Client: What surface of the target does this antibody cover?

Consultant: A mostly helical face of a phage gp6-like head-tail connector protein from Bacillales, where an acidic stretch adjoins a hydrophobic patch. Every structure and outcome here is computed, not measured.

Client: The target sequence is: MNSDIITDELLEEFKDRMKISHSAEDESLKKLLFESYEELQDMCGEFSLETSVTGKGLVMERSRYVYNDATEFFEANFKTALMRLGFKNYLATRGISDGGEEV

The starting Fv is: VH: EVQLVESGGGLVQPGGSLRLSCAASGYSISSKAMNWVRQAPGKGLEWVGRILTLFGPAQYSGKFKGRFTISADTSKNTAYLQMNSLRAEDTAVYYCARLGYSSSLYHNVWGQGTLVTVSS VL: DIQMTQSPSSLSASVGDRVTITCRSSQSLLFSSNLNYLEWYQQKPGKAPKLLIYKASNLQSGVPSRFSGSGSGTDFTLTISSLQPEDFATYYCFQRKSSPWTFGQGTKVEIK

Predicted starting complex, target first:
């Protein structure tokens, strides 16, 4: 597993969102974040956690839903954001509009 | 168990059309990517394209643009490859594949392939 | 399009040999820091391809540890540390950095 993609900074941001103040789950949380990243690329196409603000946010939201055993609700609740990410990623593969960062 | 099964291959004359099906089981294709890859006899692998079922538009290798259409029917858990204006060079085994990014075996799954022969 | 060139096109080796296959891309496959969208597949005659290595160096679940991947940017290597009889196959590299996604031409490994 390539855990270097999930930075300590992203993990801490996620823990803050989750209100987790301990480090007992850090390795499993990194694994969860990485699995969310992989699943979102399967849903929405490829994106960089370094440059995609929307993609990073959705990685954390999916991870929050999975952590709280609510995975089945994530897709419906974030449908519009997921479709927007998919469209942006699709445009990047066509070349002309792939130079912009997400808002 | 995740499985993909292609069907619809066969013999077709040049200029003809054929629709391949990829029936998935053990998972829902909804909101997942589905890929088509082909291999001419004795030759290497060639990516044809994919559809992201959440988003809708398919992406294609430029070689197939305008002749091939990838679609999905999530209610039947099936993806399709519509091939038109077939040429002898389209003779190949056609695979559908889930080419996910996870280390899980469930996210990289190929069908056994279906043979398309374009011959007069 | 990103062209993928494998070397050698074929090789023969004995059981127990260390085998190295190289793959060169016409453009960098580095998508982000430490992330190269390069995969290695094994295909046996009459069978669908099987993923061995993803993101250049990560071993897929269920793949023997004698397989390893290395490299970054444009130059990548698949290594089989001790060739086994079941490793007779054709090996393909595959890039997923830029559409259209492309395979190398393949490397056929023959067991003596």
């Amino acid at each position: 597993m390539n855990s270097d993609i999930i930075t300590d900074e992203l993990l801490e941001e996620f823990k803050d969102r989750m209100k987790i103040s301990h480090s007992a789950e850090d390795e499993s949380l990194k694994k969860l974040l990485f699995e969310s990243y992989e699943e979102l690329q399967d849903m929405c196409g490829e994106f960089s956690l370094e440059t995609s603000v929307t993609g990073k946010g959705l990685v954390m939201e999916r991870s929050r839903y999975v952590y709280n055993d609510a995975t089945e609700f994530f897709e419906a609740n974030f449908k519009t954001a997921l479709m927007r990410l998919g469209f942006k990623n699709y445009l990047a593969t066509r070349g002309i509009s792939d130079g912009g960062e997400e808002v | 168990e995740v499985q993909l099964v292609e069907s619809g291959g066969g013999l077709v004359q040049p200029g003809g059309s054929l629709r391949l099906s990829c029936a998935a089981s053990g998972y829902s294709i909804s909101s997942k990517a589905m890929n088509w890859v082909r291999q001419a006899p004795g030759k290497g692998l060639e990516w044809v394209g994919r559809i992201l079922t959440l988003f809708g538009p398919a992406q294609y290798s430029g070689k197939f643009k305008g002749r091939f259409t990838i679609s999905a029917d999530t209610s039947k858990n099936t993806a399709y490859l519509q091939m038109n204006s077939l040429r002898a060079e389209d003779t190949a085994v056609y695979y559908c594949a889930r080419l996910g990014y996870s280390s899980s075996l469930y996210h990289n799954v190929w069908g056994q392939g279906t043979l398309v022969t374009v011959s007069s | 399009d990103i062209q993928m060139t494998q070397s050698p096109s074929s090789l023969s080796a004995s059981v127990g040999d260390r085998v190295t296959i190289t793959c060169r891309s016409s453009q960098s496959l580095l998508f982000s820091s430490n992330l190269n969208y390069l995969e290695w597949y094994q295909q046996k005659p009459g069978k669908a391809p099987k993923l061995l290595i993803y993101k250049a160096s990560n071993l897929q679940s269920g793949v023997p540890s004698r397989f390893s991947g290395s490299g970054s940017g444009t130059d990548f290597t698949l290594t089989i540390s001790s060739l086994q009889p079941e490793d007779f196959a054709t090996y393909y590299c595959f890039q997923r950095k830029s559409s259209p996604w492309t395979f190398g031409q393949g490397t056929k490994v023959e067991i003596k």

Consultant: I label binder residues HC for heavy chain or LC for light chain; unlabelled residues are the target's. Numbering runs sequentially along each chain, not by an antibody scheme. The baseline is the best design so far.

Client: Summarise the binding consequence of HC F to L at position 55 with HC S to I at position 102.

Consultant: Greatly reduced predicted binding. HC F55 rests against G86, F87 and Y90, while HC S102 grazes E38. The mutant cannot be placed reliably, so lost aromatic packing is only a possible cause.

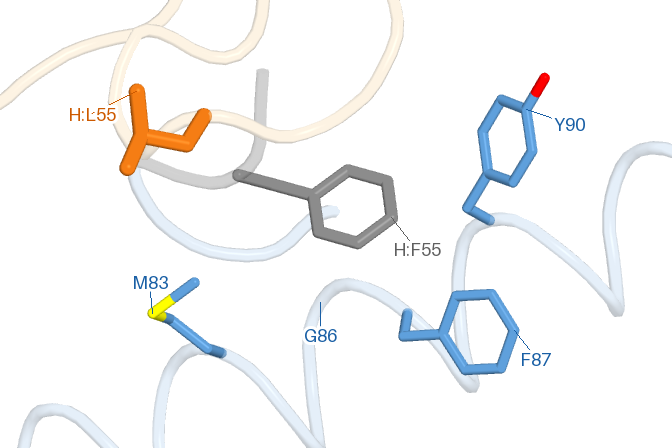
HC F to L at position 55, overlaid on the baseline pose near M83, G86, F87 and Y90, with the old side chain gray, the new orange and target residues blue. These views use one predicted model apiece and draw its polar contacts as dashes; only those that persist from model to model count as bonds in the text.

Client: Would HC S to M at position 31 with HC P to L at position 57 tighten or loosen the grip?

Consultant: Neither, the predictions suggest. HC M31 lies against M43 and E75 but lacks serine's hydrogen bond to E75. HC L57 meets Y90 as proline does, while HC L52 and HC F55 lose some packing.

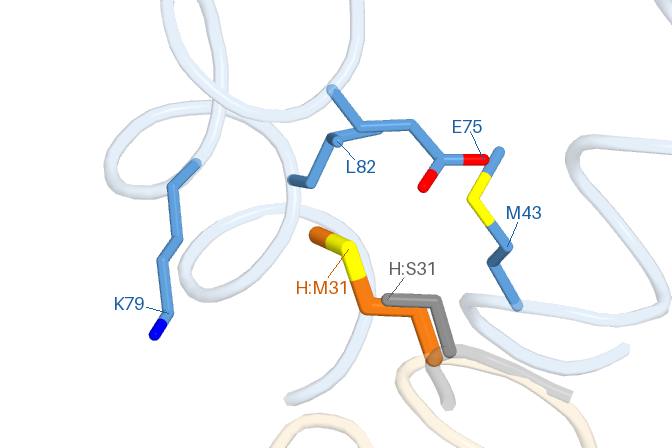
HC S to M at position 31, near M43, E75, K79 and L82.

Client: Does HC A to S at position 33 with LC S to K at position 33 bring stronger binding?

Consultant: Yes, stronger binding is predicted, and both enter the baseline. HC S33 keeps the backbone hydrogen bond with D42 and adds another through its hydroxyl. LC K33 retains only the backbone bond to E50, though its charge may suit this acidic surface. Either replacement could be responsible.

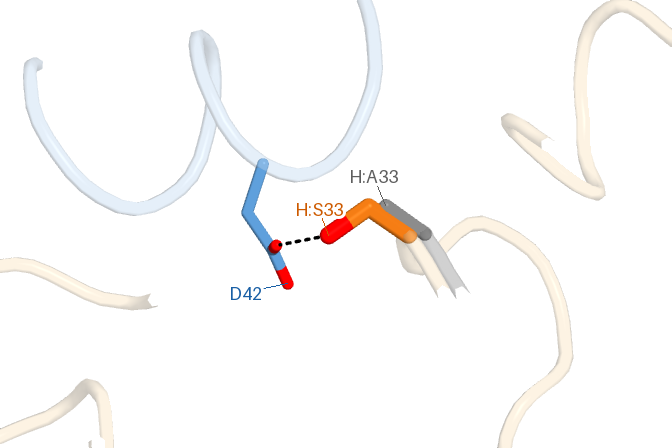
HC A to S at position 33, beside D42.

Client: What is your best estimate for HC L to F at position 52 with HC P to L at position 57?

Consultant: They strengthen binding, by this estimate, and both carry forward. HC F52 covers G45 as well as C44, HC L57 reaches F87 as well as Y90, and HC A58 gains a backbone hydrogen bond to Y90. The larger side chains plausibly fill out the hydrophobic patch together.

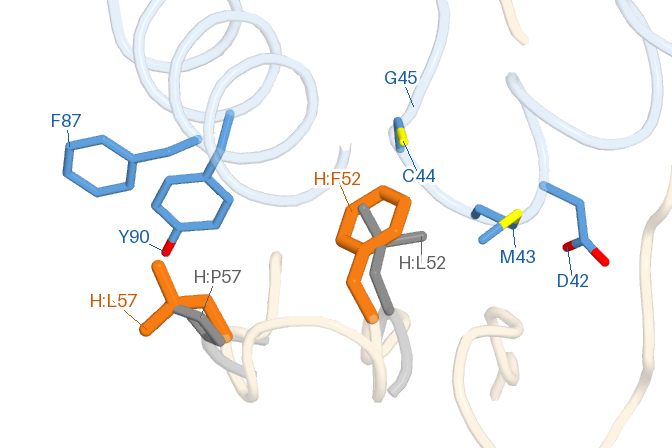
HC L to F at position 52 and HC P to L at position 57, near C44, G45, F87 and Y90.

Client: True or false: LC Y to F at position 37 strengthens binding.

Consultant: False; predicted binding gets much weaker. LC Y37 hydrogen-bonds to Q41, whereas phenylalanine finds no lasting contact. Only the hydroxyl is removed, which suggests this polar site needs more than a ring.

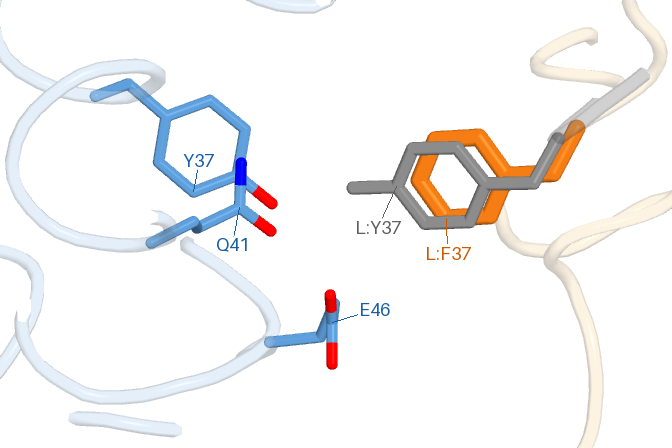
LC Y to F at position 37, near the target's Y37, Q41 and E46.

Client: Evaluate HC R to Y at position 50 with HC R to T at position 98: better, worse or equivalent?

Consultant: A far worse binder, as modelled. The arginines form salt bridges with E46 and D42 respectively. HC Y50 merely brushes T93, HC T98 has no stable partner, and HC S33 loses hydrogen bonds to D42. Removing positive charge opposite these acids probably hurts.

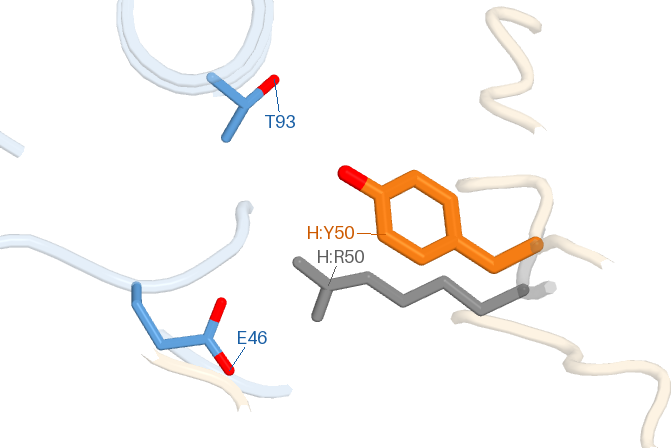
HC R to Y at position 50, with E46 and T93.

Client: Sum up the effect of HC F to S at position 52 with HC Q to M at position 59.

Consultant: Sharply reduced binding is predicted. No dependable pose emerges, so I can only infer that serine is too small to cover C44 and G45, and that methionine forfeits the hydrogen bond from HC Q59 to T93.

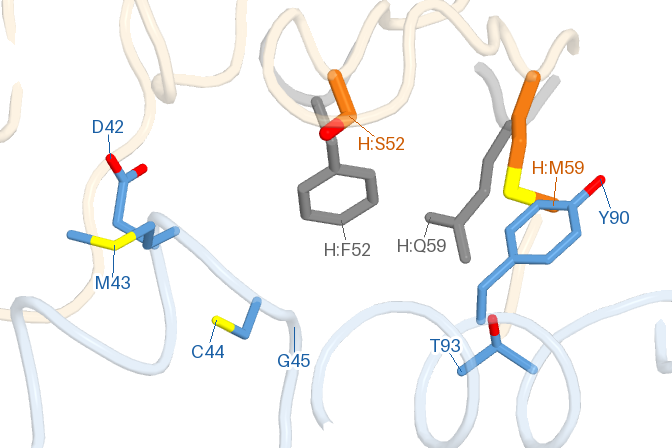
HC F to S at position 52 and HC Q to M at position 59, near C44, G45, Y90 and T93.

Client: Would HC F to M at position 55 tighten or loosen the hold?

Consultant: Likely neither, by prediction, so the baseline stays. Methionine keeps G86 but leaves Y90, and as the binder shifts, LC F31 loses E46 and F47. A flexible hydrophobic side chain seems an adequate substitute here.

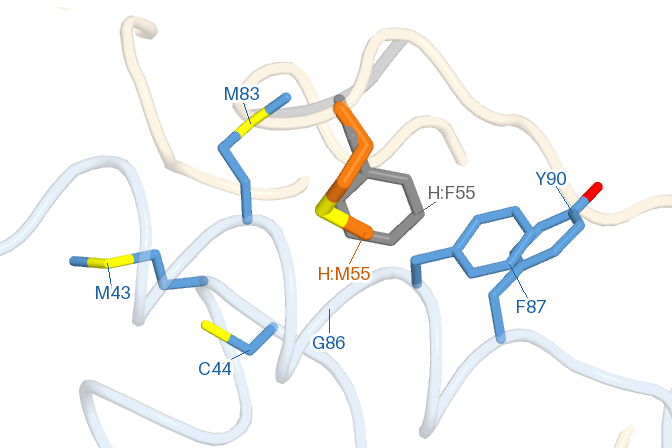
HC F to M at position 55, near M83, G86, F87 and Y90.

Client: Does HC L to F at position 54 give stronger binding than the baseline?

Consultant: No; computed binding roughly matches it. The ring keeps L82 and M83 and trades K79 for M43 and E75. However, HC F52 loses C44 and HC F55 loses Y90, so gains and losses may cancel.

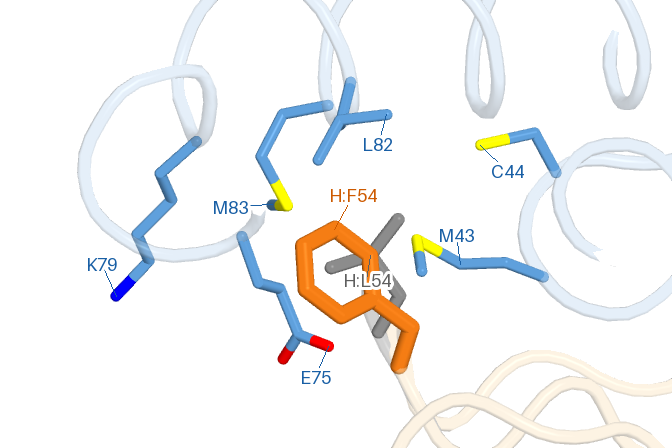
HC L to F at position 54, near M43, E75, K79, L82 and M83.

Client: Do you estimate that HC F to L at position 52 with LC K to S at position 33 strengthens, weakens or preserves binding?

Consultant: Weakens it greatly, by this estimate. LC S33 regains a hydrogen bond to E50, but HC L52 only skims D42 through G45. The binder shifts, pulling HC F55 and HC A58 from Y90 and HC L57 from F87. The ring may brace this loop, though the two reversions are not separated.

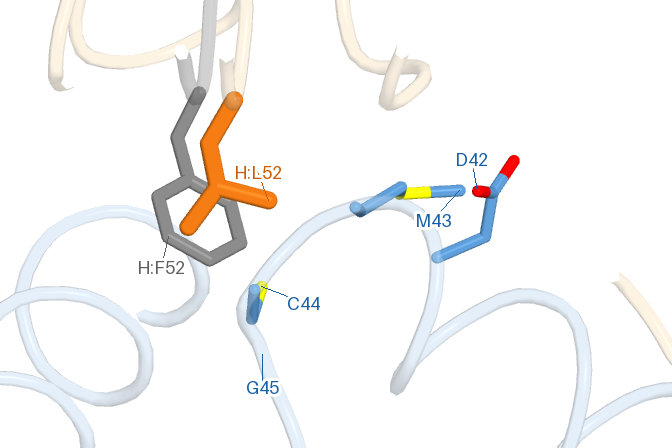
HC F to L at position 52, near D42, M43, C44 and G45.

Client: True or false: HC S to A at position 33 strengthens binding.

Consultant: False; predicted binding is essentially unchanged, and serine stays. Alanine keeps only the bond between its backbone and that of D42. In a shifted pose, LC Y37 leaves Q41 while HC K32 gains a salt bridge with E75. The serine hydroxyl appears dispensable in this baseline.

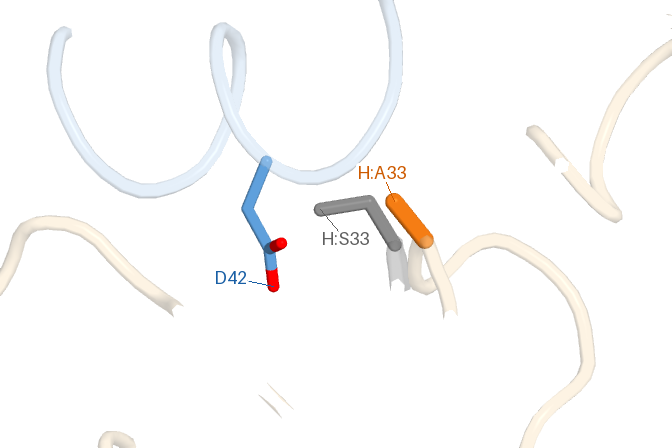
HC S to A at position 33, beside D42.

Client: Is HC F to Y at position 52 with HC Y to S at position 101 better, worse or equivalent?

Consultant: A much worse binder, by prediction. HC Y52 keeps G45 but loses C44. HC Y101 lies against E38, Q41 and E46 and hydrogen-bonds to E46, whereas serine hardly reaches E38. Losing that broad contact is a plausible cause, but either replacement may contribute.

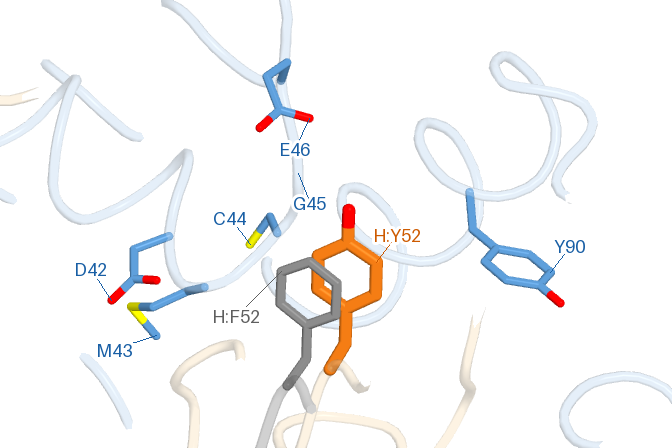
HC F to Y at position 52, near C44, G45, E46 and Y90.

Client: Summarise what HC H to F at position 107 does to binding.

Consultant: Enhanced binding is predicted, and this mutant becomes the baseline. Histidine scarcely meets E39 and phenylalanine has no consistent target contact, so direct contacts do not explain the gain. The binder resettles: HC K32 takes over from HC R98 in a salt bridge with D42, HC Y101 moves from E38 to E39, and HC S31 meets M43. The effect may come through loop shape.

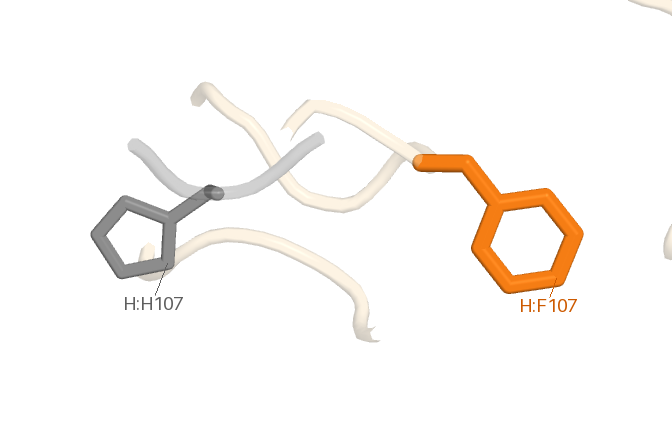
HC H to F at position 107, with the old binder overlaid on the new pose.

Client: Would HC F to V at position 52 with HC L to I at position 57 tighten or loosen the grip?

Consultant: Loosen it, as modelled. HC V52 still covers C44 and G45, while HC I57 keeps Y90 and swaps F87 for N89 and T93. The binder moves and, despite new contacts elsewhere, HC S31 loses M43 and E75. Beta-branched side chains may seat this loop less well.

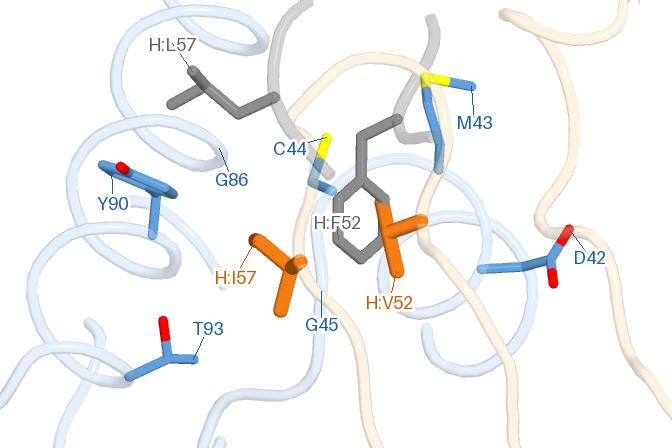
HC F to V at position 52 and HC L to I at position 57, near C44, G45, Y90 and T93.

Client: Does HC L to Q at position 54 with LC S to G at position 98 bring stronger binding?

Consultant: No, predicted binding weakens. HC L54 nestles against M43, L82 and M83, while glutamine makes only glancing contacts, probably because its amide suits that greasy patch poorly. LC G98 gives up just a faint touch on E46, though added flexibility could also matter.

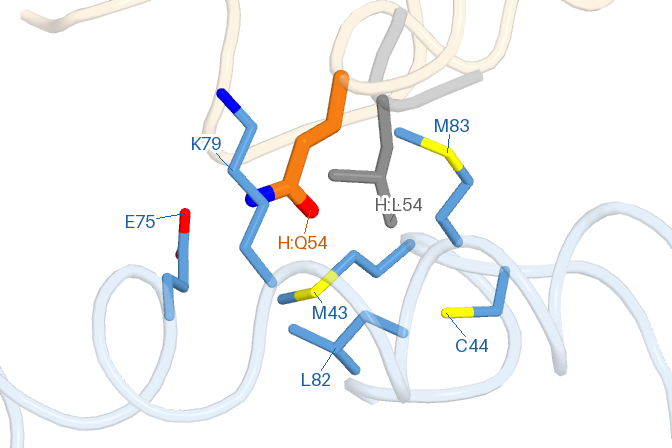
HC L to Q at position 54, near M43, E75, L82 and M83.

Client: What is your estimate for HC S to K at position 103 with LC N to I at position 58?

Consultant: They preserve binding, by this estimate, and neither is kept. HC K103 turns a marginal contact with E35 into packing and a salt bridge, while LC Y37 loses packing on E38. LC position 58 has no steady partner either way. An exposed ion pair may gain little over contact with water.

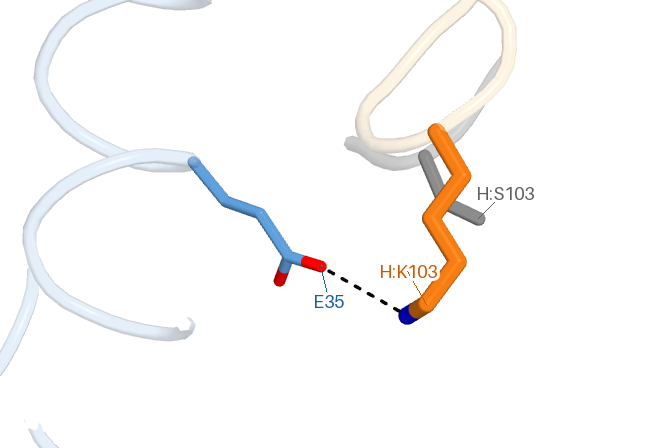
HC S to K at position 103, beside E35.

Client: Which design is best overall?

Consultant: The one combining HC A to S at position 33, HC L to F at position 52, HC P to L at position 57, HC H to F at position 107 and LC S to K at position 33. It is predicted to bind far better than the start, with a confidently modelled interface.

Its sequence is: VH: EVQLVESGGGLVQPGGSLRLSCAASGYSISSKSMNWVRQAPGKGLEWVGRIFTLFGLAQYSGKFKGRFTISADTSKNTAYLQMNSLRAEDTAVYYCARLGYSSSLYFNVWGQGTLVTVSS VL: DIQMTQSPSSLSASVGDRVTITCRSSQSLLFSKNLNYLEWYQQKPGKAPKLLIYKASNLQSGVPSRFSGSGSGTDFTLTISSLQPEDFATYYCFQRKSSPWTFGQGTKVEIK

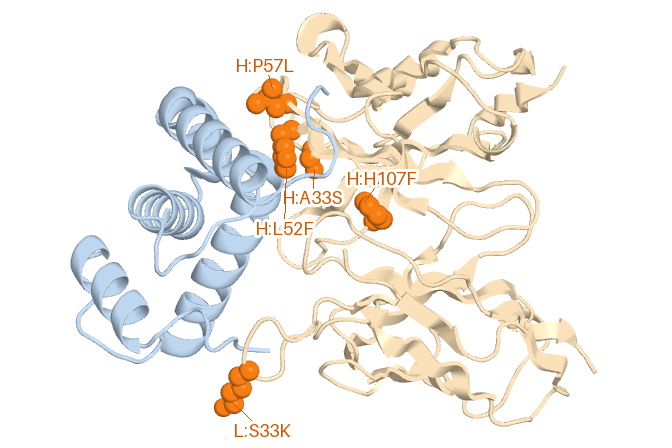
The final complex, with the target pale blue, the binder pale orange and side chains differing from the start as orange spheres.

Client: What does this target want from a binder?

Consultant: On the hydrophobic patch, the predictions favor substantial nonpolar side chains: HC F52 on C44 and G45, HC L54 on M43, L82 and M83, HC F55 on G86 and Y90, and HC L57 on F87 and Y90. Phenylalanine at HC 54 or methionine at HC 55 appears tolerable.

Along the acidic stretch, they favor positive charges and hydrogen-bond donors: HC R50 at E46, HC K32 at E39 and D42, and LC K55 and LC Y37 at E38, with the ring of HC Y101 against E39. Phenylalanine at HC 107 seems to help indirectly.

They argue most directly against removing the hydroxyl of LC Y37. Paired replacements also caution against shrinking HC 52 or HC 101, making HC 54 polar, or removing HC R50 and HC R98 together. An extra hydrogen bond or salt bridge does not by itself ensure better predicted binding.